Biochemist: The site on RelE, the toxin of the RelE/RelB toxin-antitoxin system from Pseudomonadota, mixes charged and greasy side chains across helices, strands and loops. How does an antibody Fv cover such a surface without stranding polar groups away from water?

The target is: MLTTITELPEYIKRADSLLTDFERRAVIDYLAEHPLAGDVMEGTGGIRKLRWGRGSKGKSGGVRVIYYYHDQRIPLYLLTMFGKGERANLSKADRNALSRLVSILVRTALEVNHG

The starting design is: VH: EVQLVESGGGLVQPGGSLRLSCAASGFTFDDYAMNWVRQAPGKGLEWVGEIVEFLGLLTTHYAESVKGRFTISRDDSKNSLYLQMNSLKTEDTAVYYCAREPFGLGFFTVPNDGDFPWGQGTTVTVSS VL: DIVMTQTPLSLSVTPGQPASISCKSSQSVTVDDIVSHLNWVLQKPGQSPQRLIYEGSERASGVPDRFSGSGSGTDFTLKISRVEAEDVGVYYCMQSHVGLTFGQGTKLEIK

Co-folded model of the target and the binder:
Amino acid sequence: MLTTITELPEYIKRADSLLTDFERRAVIDYLAEHPLAGDVMEGTGGIRKLRWGRGSKGKSGGVRVIYYYHDQRIPLYLLTMFGKGERANLSKADRNALSRLVSILVRTALEVNHG
Amino acid sequence: EVQLVESGGGLVQPGGSLRLSCAASGFTFDDYAMNWVRQAPGKGLEWVGEIVEFLGLLTTHYAESVKGRFTISRDDSKNSLYLQMNSLKTEDTAVYYCAREPFGLGFFTVPNDGDFPWGQGTTVTVSS
Amino acid sequence: DIVMTQTPLSLSVTPGQPASISCKSSQSVTVDDIVSHLNWVLQKPGQSPQRLIYEGSERASGVPDRFSGSGSGTDFTLKISRVEAEDVGVYYCMQSHVGLTFGQGTKLEIK
């Protein structure tokens, strides 16, 4: 079964800046089929980073898609993205804040679904 | 300077209603999760609930003791947090604090300086 | 809800002596074995609460280094290496993983 994808406002803003409409659809289609494809960012409670557009250009030519996937009970959340040359470095404090925000997101989504 | 100022406390009879306000200044209010915490006379701290806006998603959660009776809301244009308390009980007698989470809810570069600011509190007394 | 249990609930200390407070949670407040959502809060007499320790062991701004936190998972400890008169008050552990929940509090007094 395909995973439901929800784009958060920050992701929409970044995607409008960094991707074409075709590329935006391609990311959604890929993650709907491969929700675990991104690497888990340690200490965040399951936020993942997926490099996109790395074909012949290697790692420096693409974007990094930041998303959260819990399981099939709730949508996969597209959180934000970073363009080439941008860095997504997380301090310990950033990881603390994000893991709390992830727990809030999961709790909210599960309450809506009536679990 | 971050400031949180609670108001609206007072004396109310059991079964009554009261609305508390928390005026915020010194930070970008709509970027932060906010909490209500209370303290009954001579007792410990008790979480009442939270209101969180995370990447455009607004949610509220409540302690079981107040669920269904209390409602948290915010008005970002007024930098204000609210607690609507209905069907009040004598057990709700307390000092009510608002508190800001230590982090902004922007993308991953969220500031976290270890600060968890609290207001000075407003007193609610529920008594016949 | 995550239940937080503190011991002792009351502590009487001679100035200059150490103090130690234990906090246990009903379920883990440490994410990925790395990030602990455990805080220590002090309420001095007649004052609003203030955070001393976050992430289990990090001192908040302006907190003296005689305060230290340790632990992970479900077991956490606050230590004060040398208690001073201004340290009197009630100490709470508070988890911030799922909502906020507080321990019962530990009243620290000078004897």
């Amino acid at each position: 079964m395909l995973t439901t994808i929800t784009e958060l406002p920050e992701y929409i803003k970044r995607a409008d800046s960094l991707l074409t409409d075709f590329e935006r659809r391609a990311v959604i289609d890929y993650l709907a089929e491969h929700p675990l494809a991104g690497d888990v960012m340690e200490g965040t409670g399951g936020i993942r980073k997926l490099r996109w557009g790395r074909g012949s250009k290697g790692k420096s030519g693409g974007v990094r898609v930041i998303y959260y996937y819990h399981d099939q009970r709730i949508p996969l959340y597209l959180l934000t993205m970073f363009g080439k040359g941008e860095r997504a470095n997380l301090s310990k404090a950033d990881r603390n804040a994000l893991s709390r925000l992830v727990s809030i997101l999961v709790r909210t989504a599960l309450e809506v679904n009536h679990g | 300077e971050v400031q949180l100022v609670e108001s609206g406390g007072g004396l109310v009879q059991p079964g009554g209603s009261l609305r508390l306000s928390c005026a915020a200044s010194g930070f970008t209010f709509d970027d932060y999760a906010m909490n209500w915490v209370r303290q009954a006379p001579g007792k410990g701290l008790e979480w009442v609930g939270e209101i969180v806006e995370f990447l455009g998603l607004l949610t509220t959660h409540y302690a079981e003791s107040v669920k269904g009776r209390f409602t948290i809301s915010r008005d970002d244009s007024k930098n204000s947090l609210y607690l609507q308390m209905n069907s009040l009980k004598t057990e709700d007698t307390a000092v009510y604090y608002c508190a800001r989470e230590p982090f902004g809810l922007g993308f991953f570069t969220v500031p976290n300086d270890g600060d968890f600011p609290w207001g000075q509190g407003t007193t609610v007394t529920v008594s016949s | 809800d995550i239940v937080m249990t503190q011991t002792p609930l009351s502590l009487s200390v001679t100035p200059g002596q150490p103090a130690s407070i234990s906090c246990k949670s009903s379920q883990s407040v440490t994410v990925d074995d790395i990030v602990s959502h455990l805080n220590w809060v002090l309420q001095k007499p007649g004052q609003s609460p203030q955070r001393l320790i976050y992430e289990g062991s990090e001192r908040a701004s302006g907190v003296p280094d005689r305060f230290s936190g340790s632990g992970s998972g479900t077991d956490f400890t606050l230590k004060i290496s040398r208690v001073e008169a201004e340290d009197v008050g009630v100490y709470y552990c508070m988890q911030s993983h799922v909502g906020l929940t507080f321990g019962q509090g530990t009243k620290l007094e000078i004897k």

Structural biologist: Every structure and outcome here is a computed prediction, untested by experiment. Numbering runs sequentially along each chain and follows no antibody scheme.

Biochemist: With the starting design as the running best, how does light-chain D32Y alter recognition of the target?

Structural biologist: Predicted recognition worsens. In CDR-L1, the aspartate hydrogen-bonds to the backbone of target G43 and G45, whereas the tyrosine cannot be placed reliably. A compact carboxylate probably suits this glycine-rich loop better than a bulky ring.

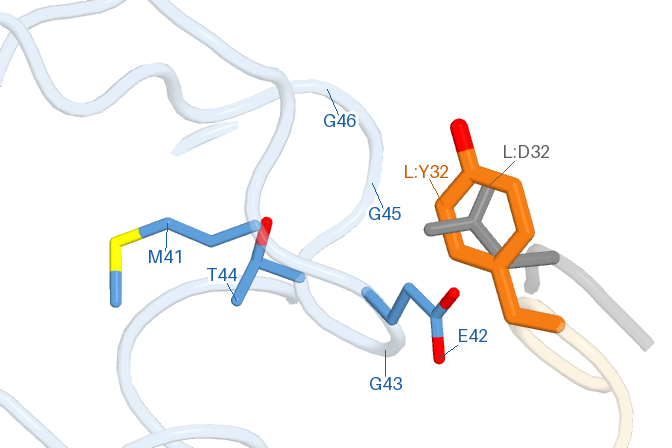
Light-chain D32Y beside target residues M41 to G46, with the old side chain gray, the new one orange and the target blue. Each close-up shows one of several predicted models, with close polar atoms joined by dashes; the text counts only contacts that most of the models share.

Biochemist: Is heavy-chain V52I an improvement over the running best?

Structural biologist: No, it's predicted to be on par. Either side chain at this CDR-H2 position rests against target I104, so the extra carbon seems to add little. A few neighbouring contacts shift, and valine stays.

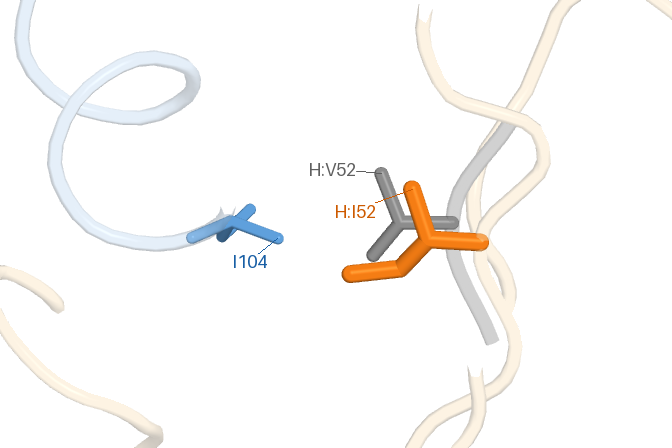
Heavy-chain V52I beside target I104.

Biochemist: Does the antibody bind better with light-chain H97L?

Structural biologist: Yes, predicted binding is better. This CDR-L3 residue keeps its backbone hydrogen bond to target S103, adds another to target R100 and now nestles against S103. Elsewhere, heavy-chain L57 meets target L8 and heavy-chain F107 meets target L90, though some contacts go. Leucine may seat the loop more closely on the helix, and it is carried forward.

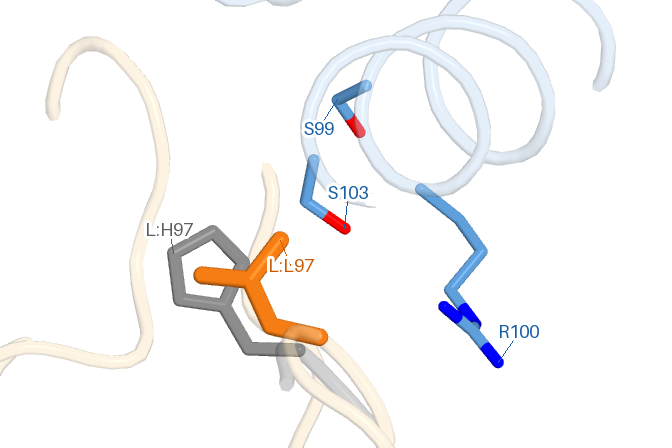
Light-chain H97L with target S99, R100 and S103.

Biochemist: What does heavy-chain F54R do to recognition?

Structural biologist: Recognition improves in the prediction. The CDR-H2 phenylalanine touches target L101 and L105, while arginine keeps only L101. Heavy-chain T59 gains contact with target I104, and heavy-chain T109 with target D94. The local contacts don't explain the benefit, but R54 joins the running best.

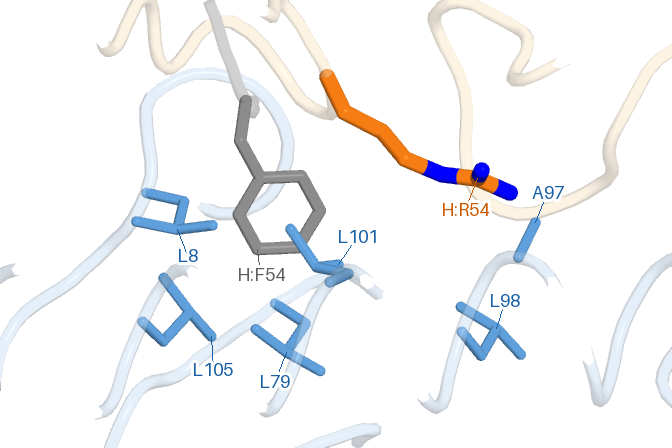
Heavy-chain F54R among target residues including A97, L101 and L105.

Biochemist: Is light-chain V35Q a step up from that design?

Structural biologist: No, it's a predicted step backward. Valine in CDR-L1 lies against target G43, R95 and N96. Glutamine retains those contacts and adds hydrogen bonds to target N96 and the K92 backbone, but the heavy chain loses contacts with target M41, L101 and I104. The new bonds may not repay that disturbance and the cost of desolvating an amide.

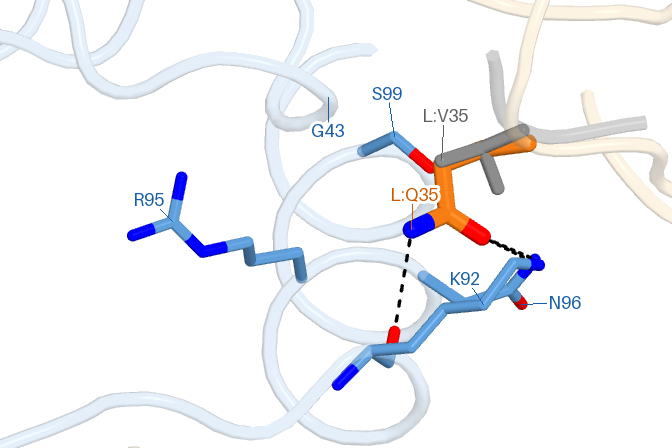
Light-chain V35Q with target G43, K92, R95 and N96.

Biochemist: Is binding any better with light-chain E58D?

Structural biologist: No, it's computed to be about the same. Both acids form a salt bridge from CDR-L2 to target K92, whose flexible side chain can presumably accommodate the shorter partner. Glutamate stays.

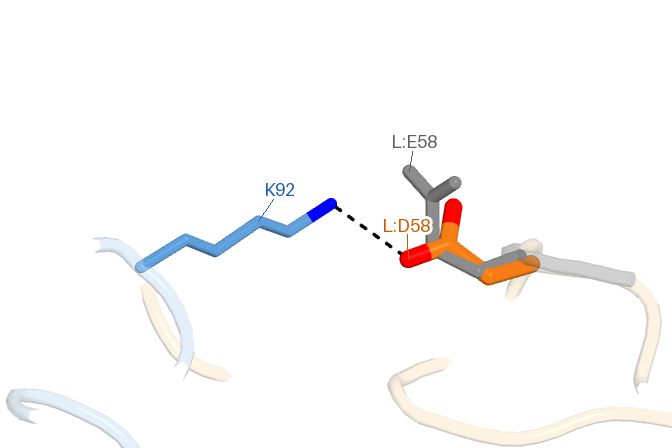
Light-chain E58D beside target K92.

Biochemist: How does recognition respond to heavy-chain E101W?

Structural biologist: It is predicted to worsen. The CDR-H3 glutamate forms a salt bridge with target R100, which tryptophan only grazes. An aromatic ring can stack on arginine, but here it appears a poor substitute for the negative charge.

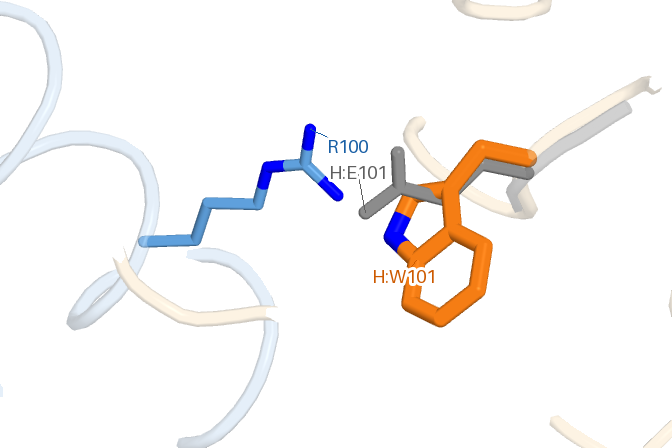
Heavy-chain E101W beside target R100.

Biochemist: Does heavy-chain A33I improve on the running best?

Structural biologist: No, the prediction puts them level. Alanine in CDR-H1 has no steady target contact, and isoleucine reaches target R100 and I104. However, heavy-chain F103 loses target R100 and L101, and heavy-chain T59 loses target I104. Gains and losses may cancel, so the change is left out.

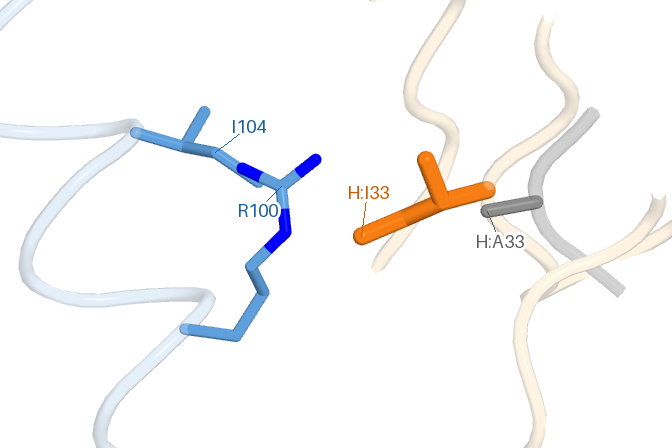
Heavy-chain A33I with target R100 and I104.

Biochemist: Does the antibody hold the target better with heavy-chain G56V?

Structural biologist: No, modelled binding is worse. This CDR-H2 glycine just brushes target P9, and valine makes only glancing contact with target L8, P9 and L101. Its neighbours suffer: heavy-chain R54 loses target L101, and heavy-chain L55 loses target L8 and E10. The loop may need glycine's small size or backbone freedom.

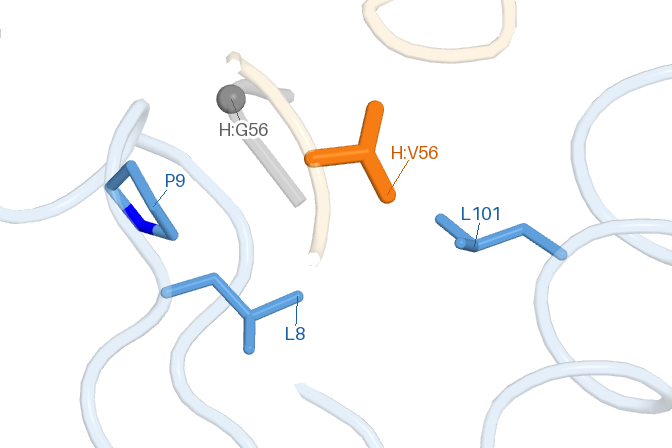
Heavy-chain G56V with target L8, P9 and L101.

Biochemist: How does heavy-chain D113S affect recognition?

Structural biologist: Predicted recognition improves. Neither residue at this CDR-H3 position makes steady contact with the target. Heavy-chain R54 gains a hydrogen bond to the backbone of target A97, while heavy-chain F103 loses touch with that residue. The effect seems indirect, perhaps through loop shape or charge, and S113 is carried forward.

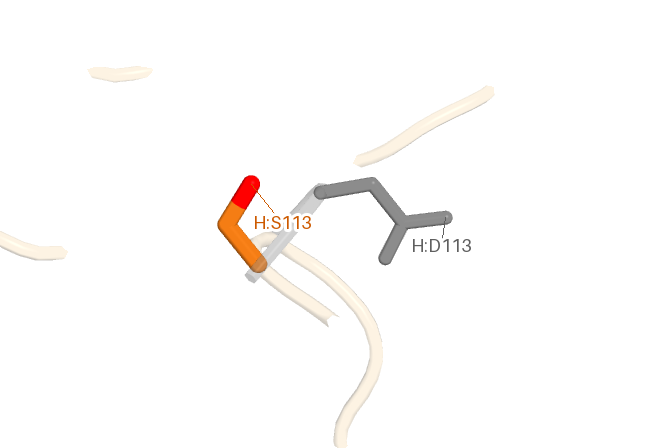
Heavy-chain D113S, with no target residue close enough to be drawn.

Biochemist: Is heavy-chain T109K an advance on this running best?

Structural biologist: No, it's a predicted setback. Threonine in CDR-H3 fits against target A93, D94 and A97, with a backbone hydrogen bond to D94. Lysine keeps only that bond and forms no salt bridge with the aspartate. Its long side chain probably fits this patch poorly, despite the complementary charge.

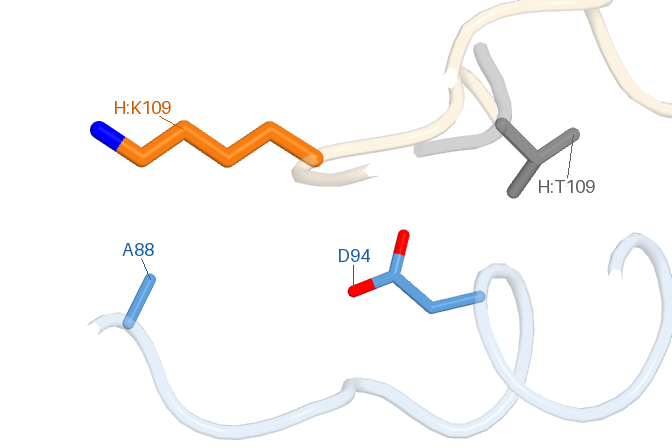
Heavy-chain T109K near target A88 and D94, with the old binder laid onto the new pose.

Biochemist: Does heavy-chain F108L give better binding?

Structural biologist: No, predicted binding is far worse. The CDR-H3 phenylalanine lies against target F82, A88, L90 and D94, while leucine holds no steady contact. Heavy-chain L55 also loses its backbone hydrogen bond with target E10. Being hydrophobic is apparently insufficient here without the ring's reach and flat face.

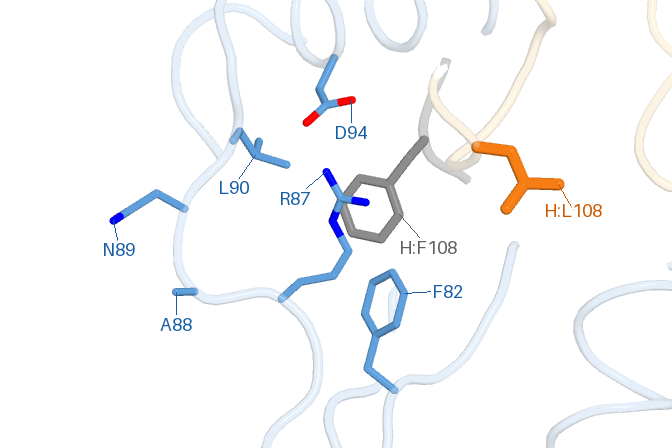
Heavy-chain F108L with target F82, A88, L90 and D94.

Biochemist: What happens to recognition with heavy-chain T59H?

Structural biologist: It worsens sharply in the prediction. The CDR-H2 threonine touches target I104, whereas histidine meets target T108 instead. In the framework, heavy-chain H61 loses its hydrogen bond to target T108, and heavy-chain K67 its salt bridge with target E111. Despite some new contacts, the larger ring seems to upset the fit along the helix.

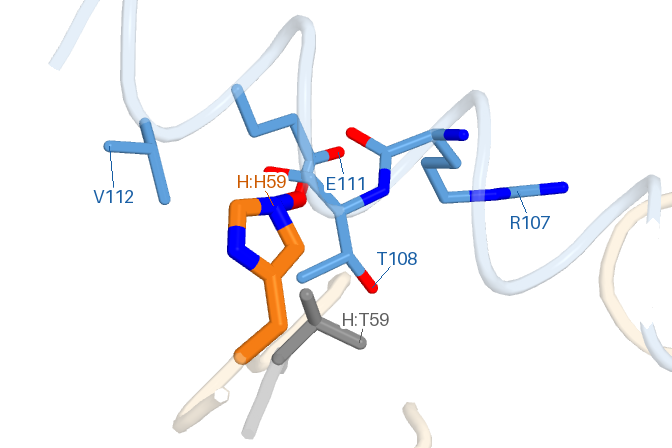
Heavy-chain T59H near target R107, T108 and E111, with the old binder laid onto the new pose.

Biochemist: Does the heavy-chain E101S variant beat the running best?

Structural biologist: No, it's predicted to be a large step backward. Glutamate both lies against target R100 and pairs with its charge, while serine has no dependable modelled placement. Since a large and a small neutral replacement both fall short, the acid is probably what matters.

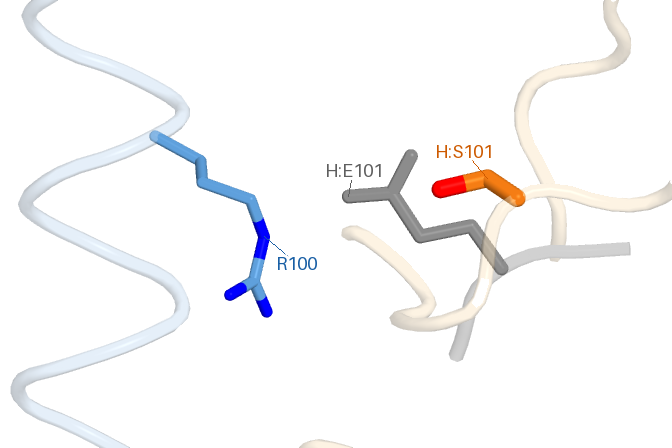
Heavy-chain E101S beside target R100.

Biochemist: Is the target bound better with heavy-chain G56I?

Structural biologist: No, computed binding is far worse. Where glycine skims target P9, isoleucine settles on target L101. Heavy-chain R54 loses its hold on target L101 and A97, and heavy-chain L55 loses target L8. As with valine, a branched side chain appears to dislodge its neighbours.

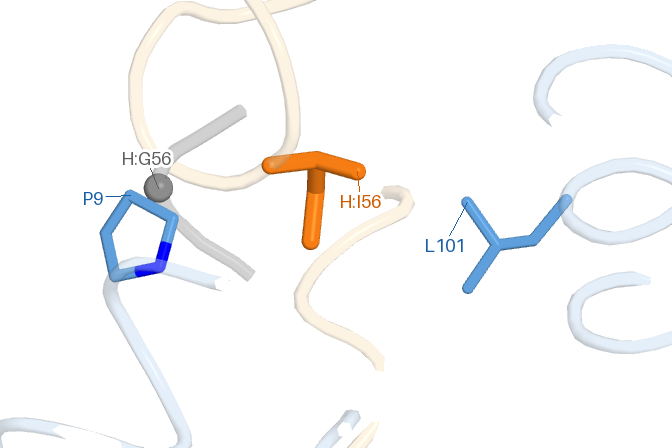
Heavy-chain G56I with target P9 and L101.

Biochemist: How does heavy-chain T109S alter recognition?

Structural biologist: Predicted recognition is essentially unchanged. Serine keeps the contact with target A93 and the backbone hydrogen bond to target D94. It gives up threonine's close fit against target D94 and A97 but adds another hydrogen bond to D94, which may compensate in a way lysine doesn't. Threonine stays.

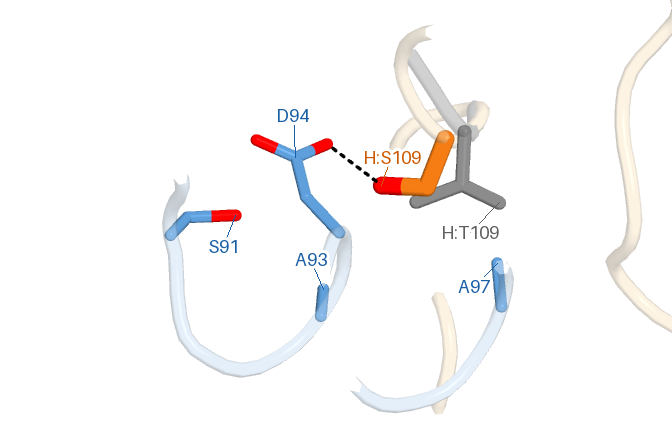
Heavy-chain T109S with target A93, D94 and A97.

Biochemist: Is light-chain V98I an improvement over the running best?

Structural biologist: No, this trial is a large predicted setback. Both residues in CDR-L3 only skirt target S103 and R107, so the local contacts don't explain it. Heavy-chain T59 and F103 both lose target I104, and F103 also loses target L101, suggesting that the added bulk disturbs the neighbouring chain.

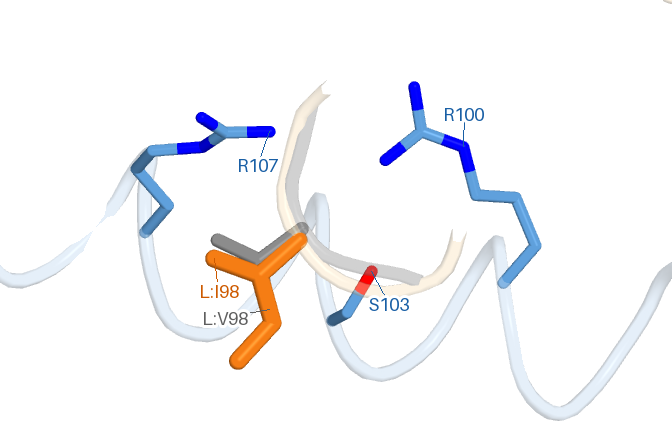
Light-chain V98I with target R100, S103 and R107.

Biochemist: Which design comes out best overall?

Structural biologist: The one carrying light-chain H97L and heavy-chain F54R/D113S. It is predicted to bind far better than the start, and its interface is modelled with confidence.

Its sequence is: VH: EVQLVESGGGLVQPGGSLRLSCAASGFTFDDYAMNWVRQAPGKGLEWVGEIVERLGLLTTHYAESVKGRFTISRDDSKNSLYLQMNSLKTEDTAVYYCAREPFGLGFFTVPNSGDFPWGQGTTVTVSS VL: DIVMTQTPLSLSVTPGQPASISCKSSQSVTVDDIVSHLNWVLQKPGQSPQRLIYEGSERASGVPDRFSGSGSGTDFTLKISRVEAEDVGVYYCMQSLVGLTFGQGTKLEIK

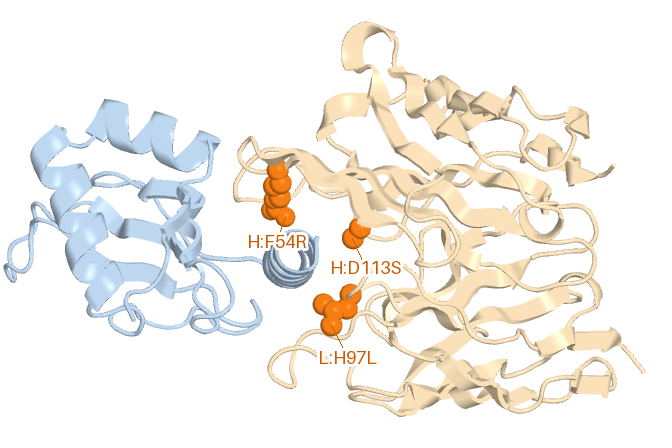
The whole final complex, with the target pale blue, the binder pale orange, and light-chain H97L and heavy-chain F54R/D113S as orange spheres.

Biochemist: So what does this target want from a binder?

Structural biologist: The predictions favor well-placed acids alongside a broad hydrophobic surface. Heavy-chain E50 and E101 pair with target R100, and light-chain D32 engages the target backbone from G43 to G45. Either acid at light-chain position 58 serves target K92.

Aromatic rings supply much of the nonpolar contact. Heavy-chain F103 lies on target R100, L101 and I104, while heavy-chain F107 and F108 cover the patch around target F82 and L90, where leucine cannot stand in for F108. The predictions also favor a small hydroxyl side chain at heavy-chain 109 and leucine at light-chain 97. Arginine at heavy-chain 54 and serine at heavy-chain 113 are preferred too, for less clear reasons.

They disfavor removing the acid at heavy-chain 101, putting a bulky ring at light-chain 32, and enlarging heavy-chain G56, T59 or T109 or light-chain V35 or V98. On this modelled surface, a new contact has to be weighed against those its neighbours lose.